The starting design is an antibody Fv that sits against a largely helical face of its target, a phage tail assembly chaperone-like domain-containing protein from Gammaproteobacteria.

Starting design: VH: QITLKESGPTLVKPTQTLTLTCTFSGFSLSSYDMNASWIRQPPGKALEWLASIRSLGKTPNNPSLKSRLTVTKDTSKNQVVLTMTNMDPVDTATYYCARANHSGNGPAVFGVWGQGTLVTVSS VL: DIQMTQSPSSLSTSVGDRVTITCRASQGIDDDLAWYQQKPGKAPKLLIYAASSLHSGVASRFSGSGSGTDFTFTISSLQPEDVATYFCQQHYGAQRTFGQGTKLEIK

Target: MLLDDVNESQITLRFSDFSEVRKAREPLLKEADDLINMAGDNDVNTDLFRHYRQELRDITSTYNNPEDVVWPQKPSLPQASA

Folding the sequences together gives this model.
């Protein structure tokens, strides 16, 4: 789990610069690529996953401050039905 | 081939609102990787980024101009629209639209530019 | 707010010479720097992104290097068609800021 969560009992992951954001993004981008490939291999429309990957690519240009980063929600593949 | 073309008035009076349109050809604004920007250049001066708009409607913009800028898109017309309020002679510049794109997972950079349109603000 | 400072502001040199232009960022920006060429009356043209990556279709005599705060743009052998103003631009965060430009002329 790479996304942070905020409450009194949670470890808050705050980024001090965009270099840290880019490092944290790397496994999410790899996972996004895997999701796109799996969707394509199963004839699932890839648009949702491509939007997700694009939000990840753009994460550092969405926020003025690295501490304000909120990761996009990862979409799920539909249960295999075909 | 992706091309961009700016259109709108070339002369605006102080205090008026400027509306500029950027029309895309060869690229659909409904694309997941749509990323358009407005950049201006006063005569003989540096380029200044104004605002961007992306596929899901996020519009990061230059904080110094934030209250004056609105950027919208019309995917059916394949157009991006800049609205800038309360124009002043210091806003005289060539206004460009540009498409930002990634090379793979690399950064988005301004790889395609329109020809620009000079907007003069004077009485 | 990340400020970009270019040096020199203008440069006059001969065809075949090596040209070097520098750009300094007011804070660390990793390798998130682009270089643009702009000829009079024309829109800028992207040459280099991510400090050293050559944009598609750009001649190999153009190169870039650097990371952090100090960046260098090089033309290995100046050609007549390279007369232009050159700009650096940071793409580190949400804002995009440009250097003031370097005007390159041929003697």

Every structure and change in binding here is computed rather than measured. Numbering runs sequentially along each chain; antibody residues are marked heavy or light, and all others belong to the target.

Heavy R54 and heavy H102 converge on target D58, while heavy Y32 lies against R50 and H51. Light D30 and light D32 form salt bridges with R22, and light A94 pairs backbone to backbone with T60. Each mutant is built on the best design so far, called the template, and its swaps are kept only if predicted binding improves.

The first mutant swaps heavy Y to G at position 32, D to Y at 33 and N to R at 35. Its predicted grip loosens sharply. No reliable pose emerges, so contacts cannot explain the loss.

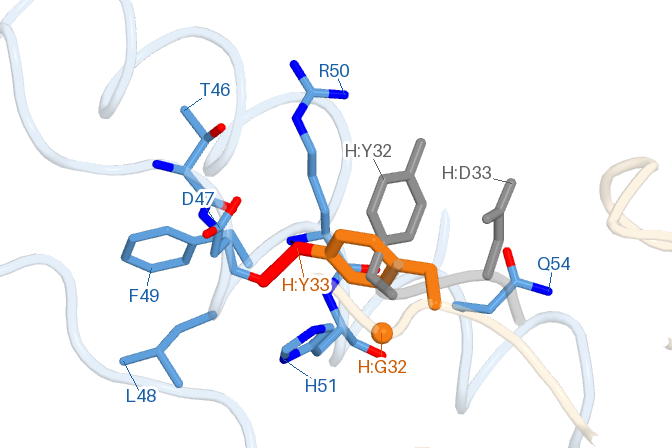
Heavy Y to G at 32 and D to Y at 33 near target R50, H51 and Q54, with old side chains gray, new ones orange and target residues blue. These views use one predicted model apiece and draw its polar contacts as dashes; the description keeps to bonds found in a majority of the models.

Carrying heavy Y to F at position 32, K to N at 58 and G to A at 104, the binder is expected to attach about as firmly as the template, which stays. Heavy F32 still lies against R50 and H51, and heavy A104 meets R57. That added packing may offset the loss of salt bridges to E55 and D58.

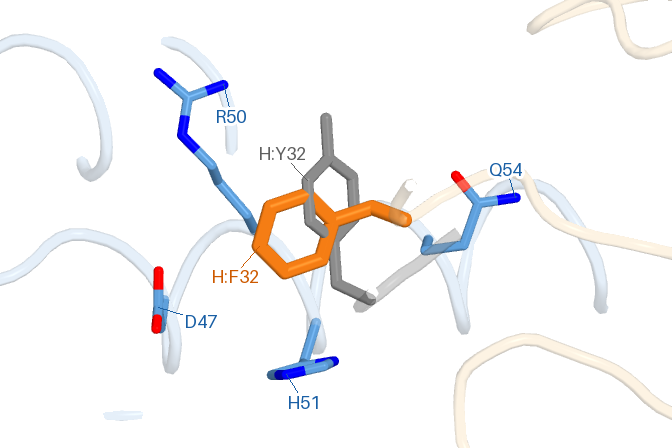
Heavy Y to F at 32 beside target D47, R50 and H51.

The next mutant combines heavy S to Y at position 55, L to V at 56 and H to Y at 102 with light G to K at 93. Its predicted binding trails the template's by far. The antibody cannot be placed with confidence, and no single swap can be blamed.

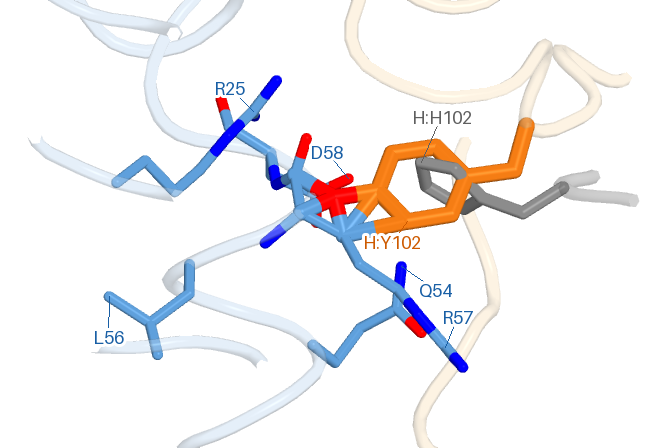
Heavy H to Y at 102 near target Q54, R57 and D58.

Heavy Y to F at position 32, N to I at 35 and G to L at 104 come with light D to F at 32. As I read the prediction, this is a loss for binding. Light F32 rests against R22 but cannot form a salt bridge with it, and heavy N105 loses its hydrogen bond to R57. The missing polar contacts may outweigh the new packing.

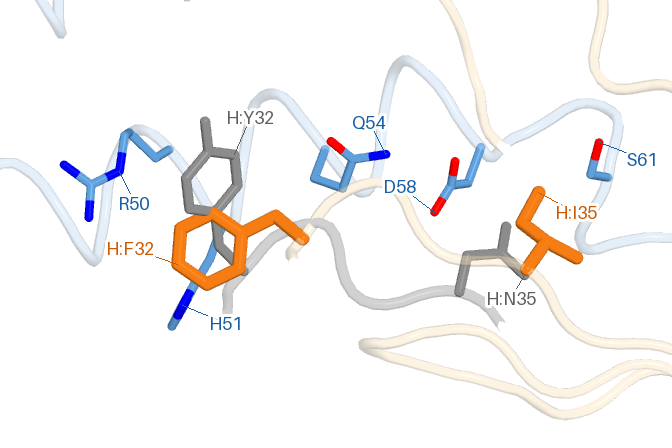
Heavy Y to F at 32 and N to I at 35 with target R50, H51, D58 and S61.

Note that heavy D to N at position 33 and G to E at 104, with light R to S at 96, are expected to weaken the complex greatly. Heavy D33 originally lies against Q54, while the other two only graze the target. Without a trustworthy pose, the cause stays open.

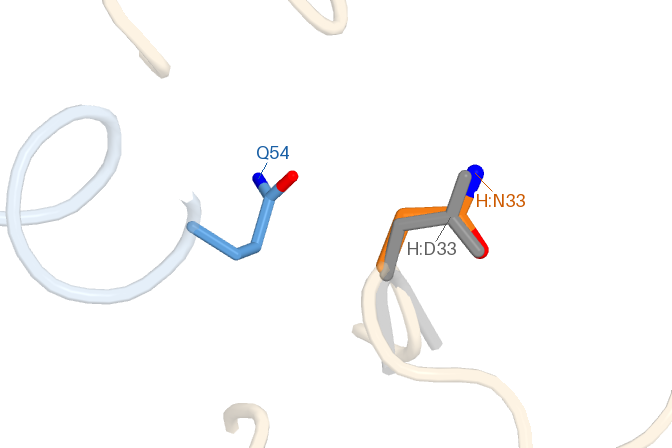
Heavy D to N at 33 near target Q54.

With heavy R to F at position 54 and H to Y at 102, the modelled grip tightens greatly, and this mutant becomes the template. The pose shifts. Heavy F54 gives up arginine's salt bridge and hydrogen bonds to lie across D58, S61 and T62. Heavy Y102 keeps histidine's hydrogen bonds to Q54 and D58 and adds packing against D58.

This patch seems to reward aromatic cover, perhaps because a ring is cheaper to strip of water than a charged group. The swaps share the credit, and the tyrosine's presence in an earlier, much poorer mutant suggests that its companions matter.

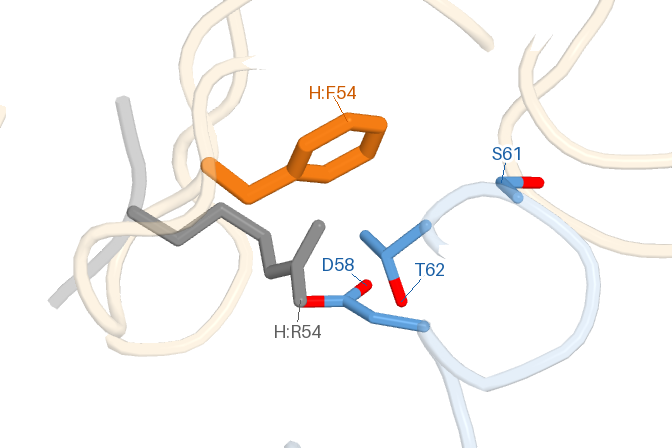
Heavy R to F at 54 against target D58, S61 and T62.

Carrying light D to H at position 30 and G to I at 93, the binder is predicted to attach less firmly. Locally things look better: light H30 replaces a repulsion from D17 with a hydrogen bond, and light I93 meets F18 and N64. However, heavy L56 and heavy Y102 lose contacts with Q54, so the cost may fall elsewhere in the interface.

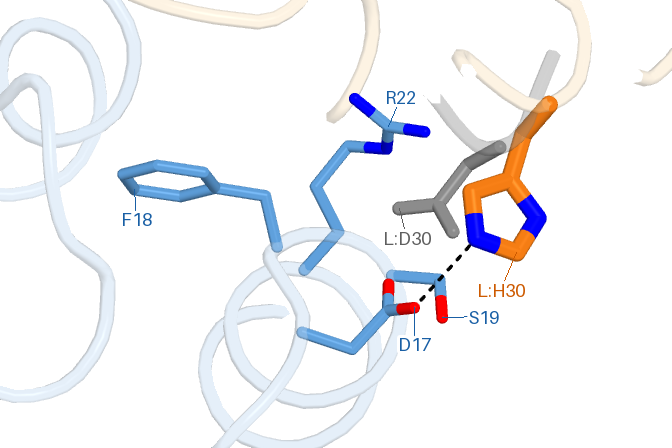
Light D to H at 30 near target D17, S19 and R22.

With heavy D to S at position 33 and light Y to D at 92, computed binding falls far behind the template's. Heavy position 33 hardly reaches the target either way. Light D92 gains a salt bridge to R22 and still touches F18, but the ring that covered D17 and F18 is gone. Losing that broad surface is the likelier cause.

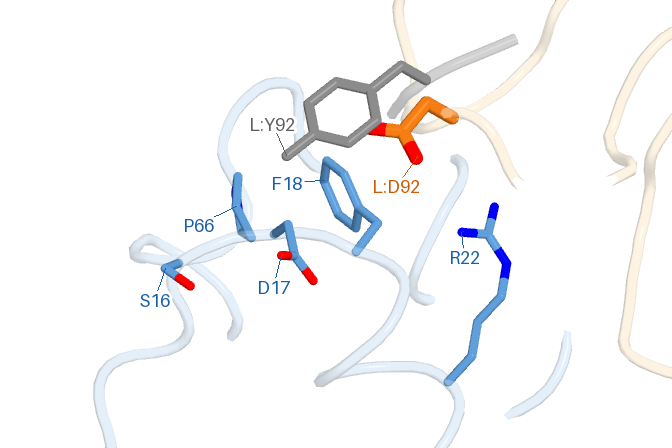
Light Y to D at 92 beside target D17, F18 and R22.

The way I see it, light G to N at position 93 and Q to N at 95 are a predicted non-event, and neither is kept. Light N93 reaches F18 and bonds to the backbone of N64, while light N95 holds N64 through its own backbone. Losses elsewhere, including the bond from heavy Y32 to D47, may cancel the gains.

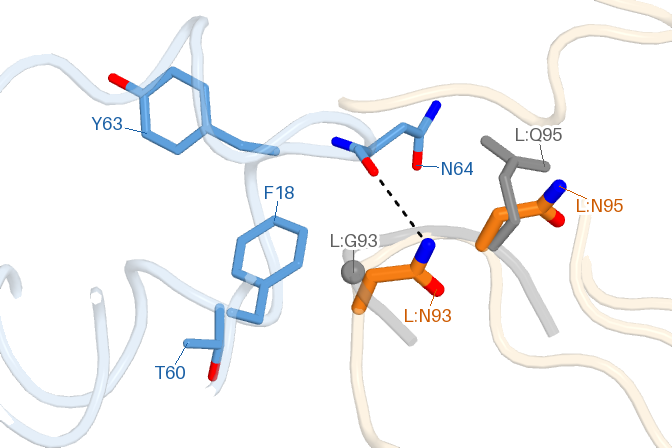
Light G to N at 93 and Q to N at 95 near target F18 and N64.

Note that heavy Y to D at position 32 and G to E at 106, with light D to K at 32, are expected to strengthen the complex. All three enter the template. Heavy D32 trades ring packing and hydrogen bonds for a salt bridge with R50. Where glycine offered little, heavy E106 bridges to R22 and R25 and hydrogen-bonds to T60.

Light K32, meanwhile, replaces a salt bridge with a positive charge beside R22. The glutamate plausibly compensates by taking over that arginine, although no mutant isolates its effect.

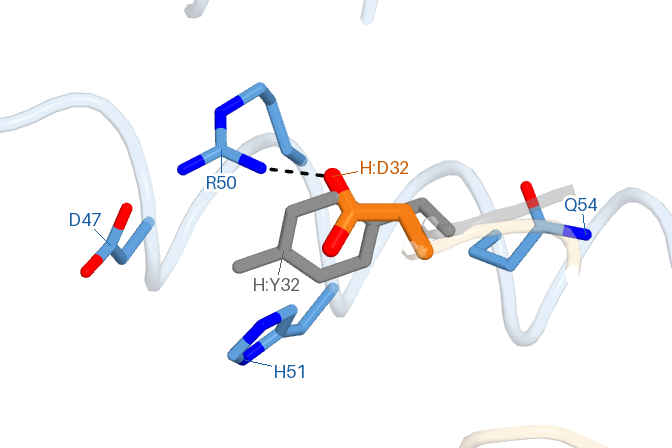
Heavy Y to D at 32 beside target D47, R50 and H51.

With heavy D to Y at position 32 and N to I at 101, the predicted grip neither tightens nor loosens, so the template stands. The tyrosine bonds to D47 and lies along R50 and H51, apparently a fair exchange for the salt bridge. Heavy position 101 makes no lasting target contact in either form.

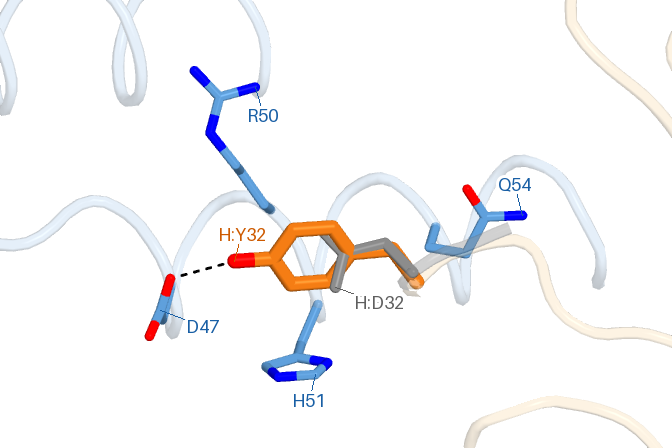
Heavy D to Y at 32 with target D47, R50 and H51.

Carrying heavy D to K at position 32 and light Q to N at 95, the binder is expected to attach about as firmly, and the template is unchanged. Heavy K32 leans on R50, and light N95 preserves the backbone bond to N64. Since reversing the charge costs so little, the R50 salt bridge is probably dispensable.

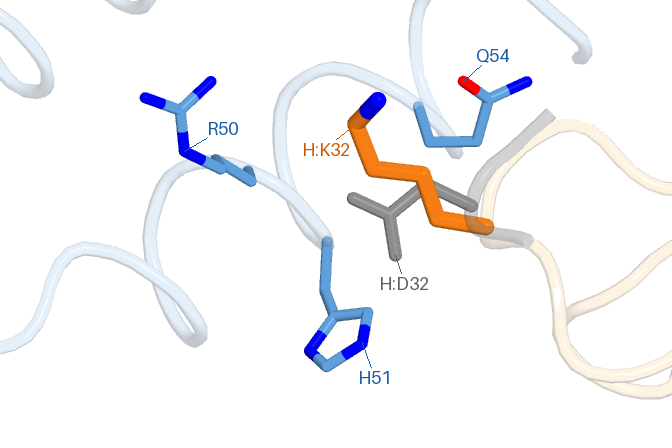
Heavy D to K at 32 near target R50, H51 and Q54.

With heavy F to S at position 54 and P to W at 107, plus light A to H at 94 and R to N at 96, modelled binding trails far behind the template's. Heavy S54 bonds to D58 but no longer covers S61 and T62. Light H94 loses the backbone bond to Y63, and light N96 lets go of S61. The loss probably reflects damage along this whole stretch.

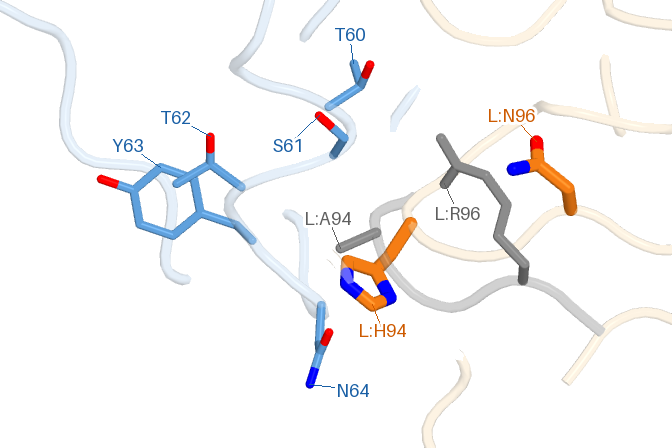
Light A to H at 94 and R to N at 96 near target T60, S61, Y63 and N64.

As I read the prediction, heavy L to N at position 56 and N to I at 101 make little difference to binding, and the pair is set aside. Heavy N56 gives up leucine's contact with H51 but hydrogen-bonds to E55, suggesting that this site does not need a hydrophobic side chain.

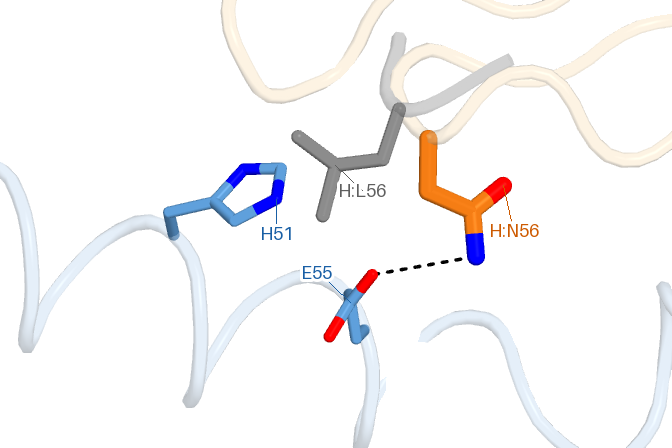
Heavy L to N at 56 beside target H51 and E55.

Another mutant swaps heavy D to Y at position 32, L to S at 56, N to I at 101 and V to A at 109. Note that these are expected to strengthen the complex, and all are kept. Heavy Y32 regains D47, heavy S56 touches E55, and nearby heavy K58 forms a salt bridge with E55. Neither heavy I101 nor heavy A109 holds the target.

The swaps at heavy 32 and 101 are neutral as a pair, which points to heavy S56, heavy A109 or the combination. Serine may leave room for the lysine, while alanine could act through loop shape.

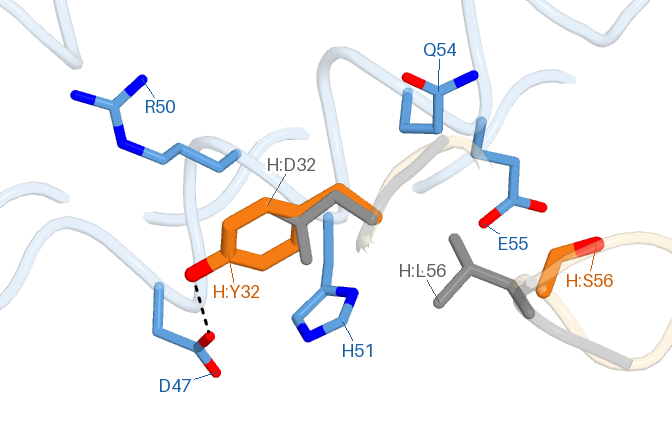
Heavy D to Y at 32 and L to S at 56 near target D47, R50, H51 and E55.

This mutant is the best design overall, predicted to bind far better than the start: VH: QITLKESGPTLVKPTQTLTLTCTFSGFSLSSYDMNASWIRQPPGKALEWLASIFSSGKTPNNPSLKSRLTVTKDTSKNQVVLTMTNMDPVDTATYYCARAIYSGNEPAAFGVWGQGTLVTVSS VL: DIQMTQSPSSLSTSVGDRVTITCRASQGIDDKLAWYQQKPGKAPKLLIYAASSLHSGVASRFSGSGSGTDFTFTISSLQPEDVATYFCQQHYGAQRTFGQGTKLEIK

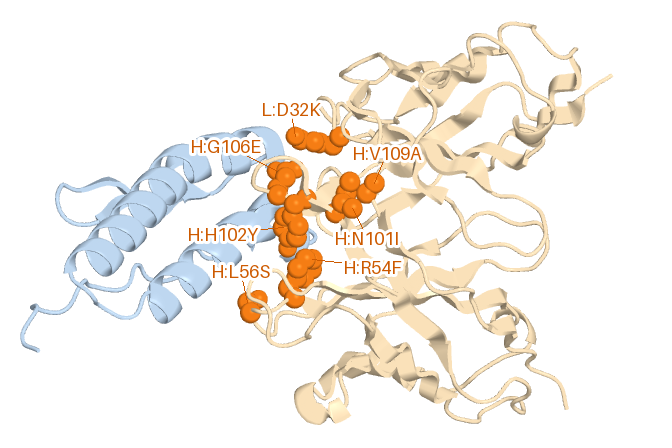
The final complex, with the target pale blue, the binder pale orange and side chains that differ from the start as orange spheres.

The predictions favor aromatic side chains at heavy 54 and 102 around target D58, a ring at light 92 against F18, and a small residue at light 94 whose backbone pairs with T60 and Y63. They also favor designs with an acid at heavy 106 facing R22 and R25, and a small polar residue at heavy 56 with heavy K58 near E55. Heavy 32 tolerates aromatic and charged side chains. Because the swaps come in groups, each preference remains an inference, but the predictions argue against trading the rings at heavy 54 or light 92 for small polar groups, or leaving R22 without an acidic partner.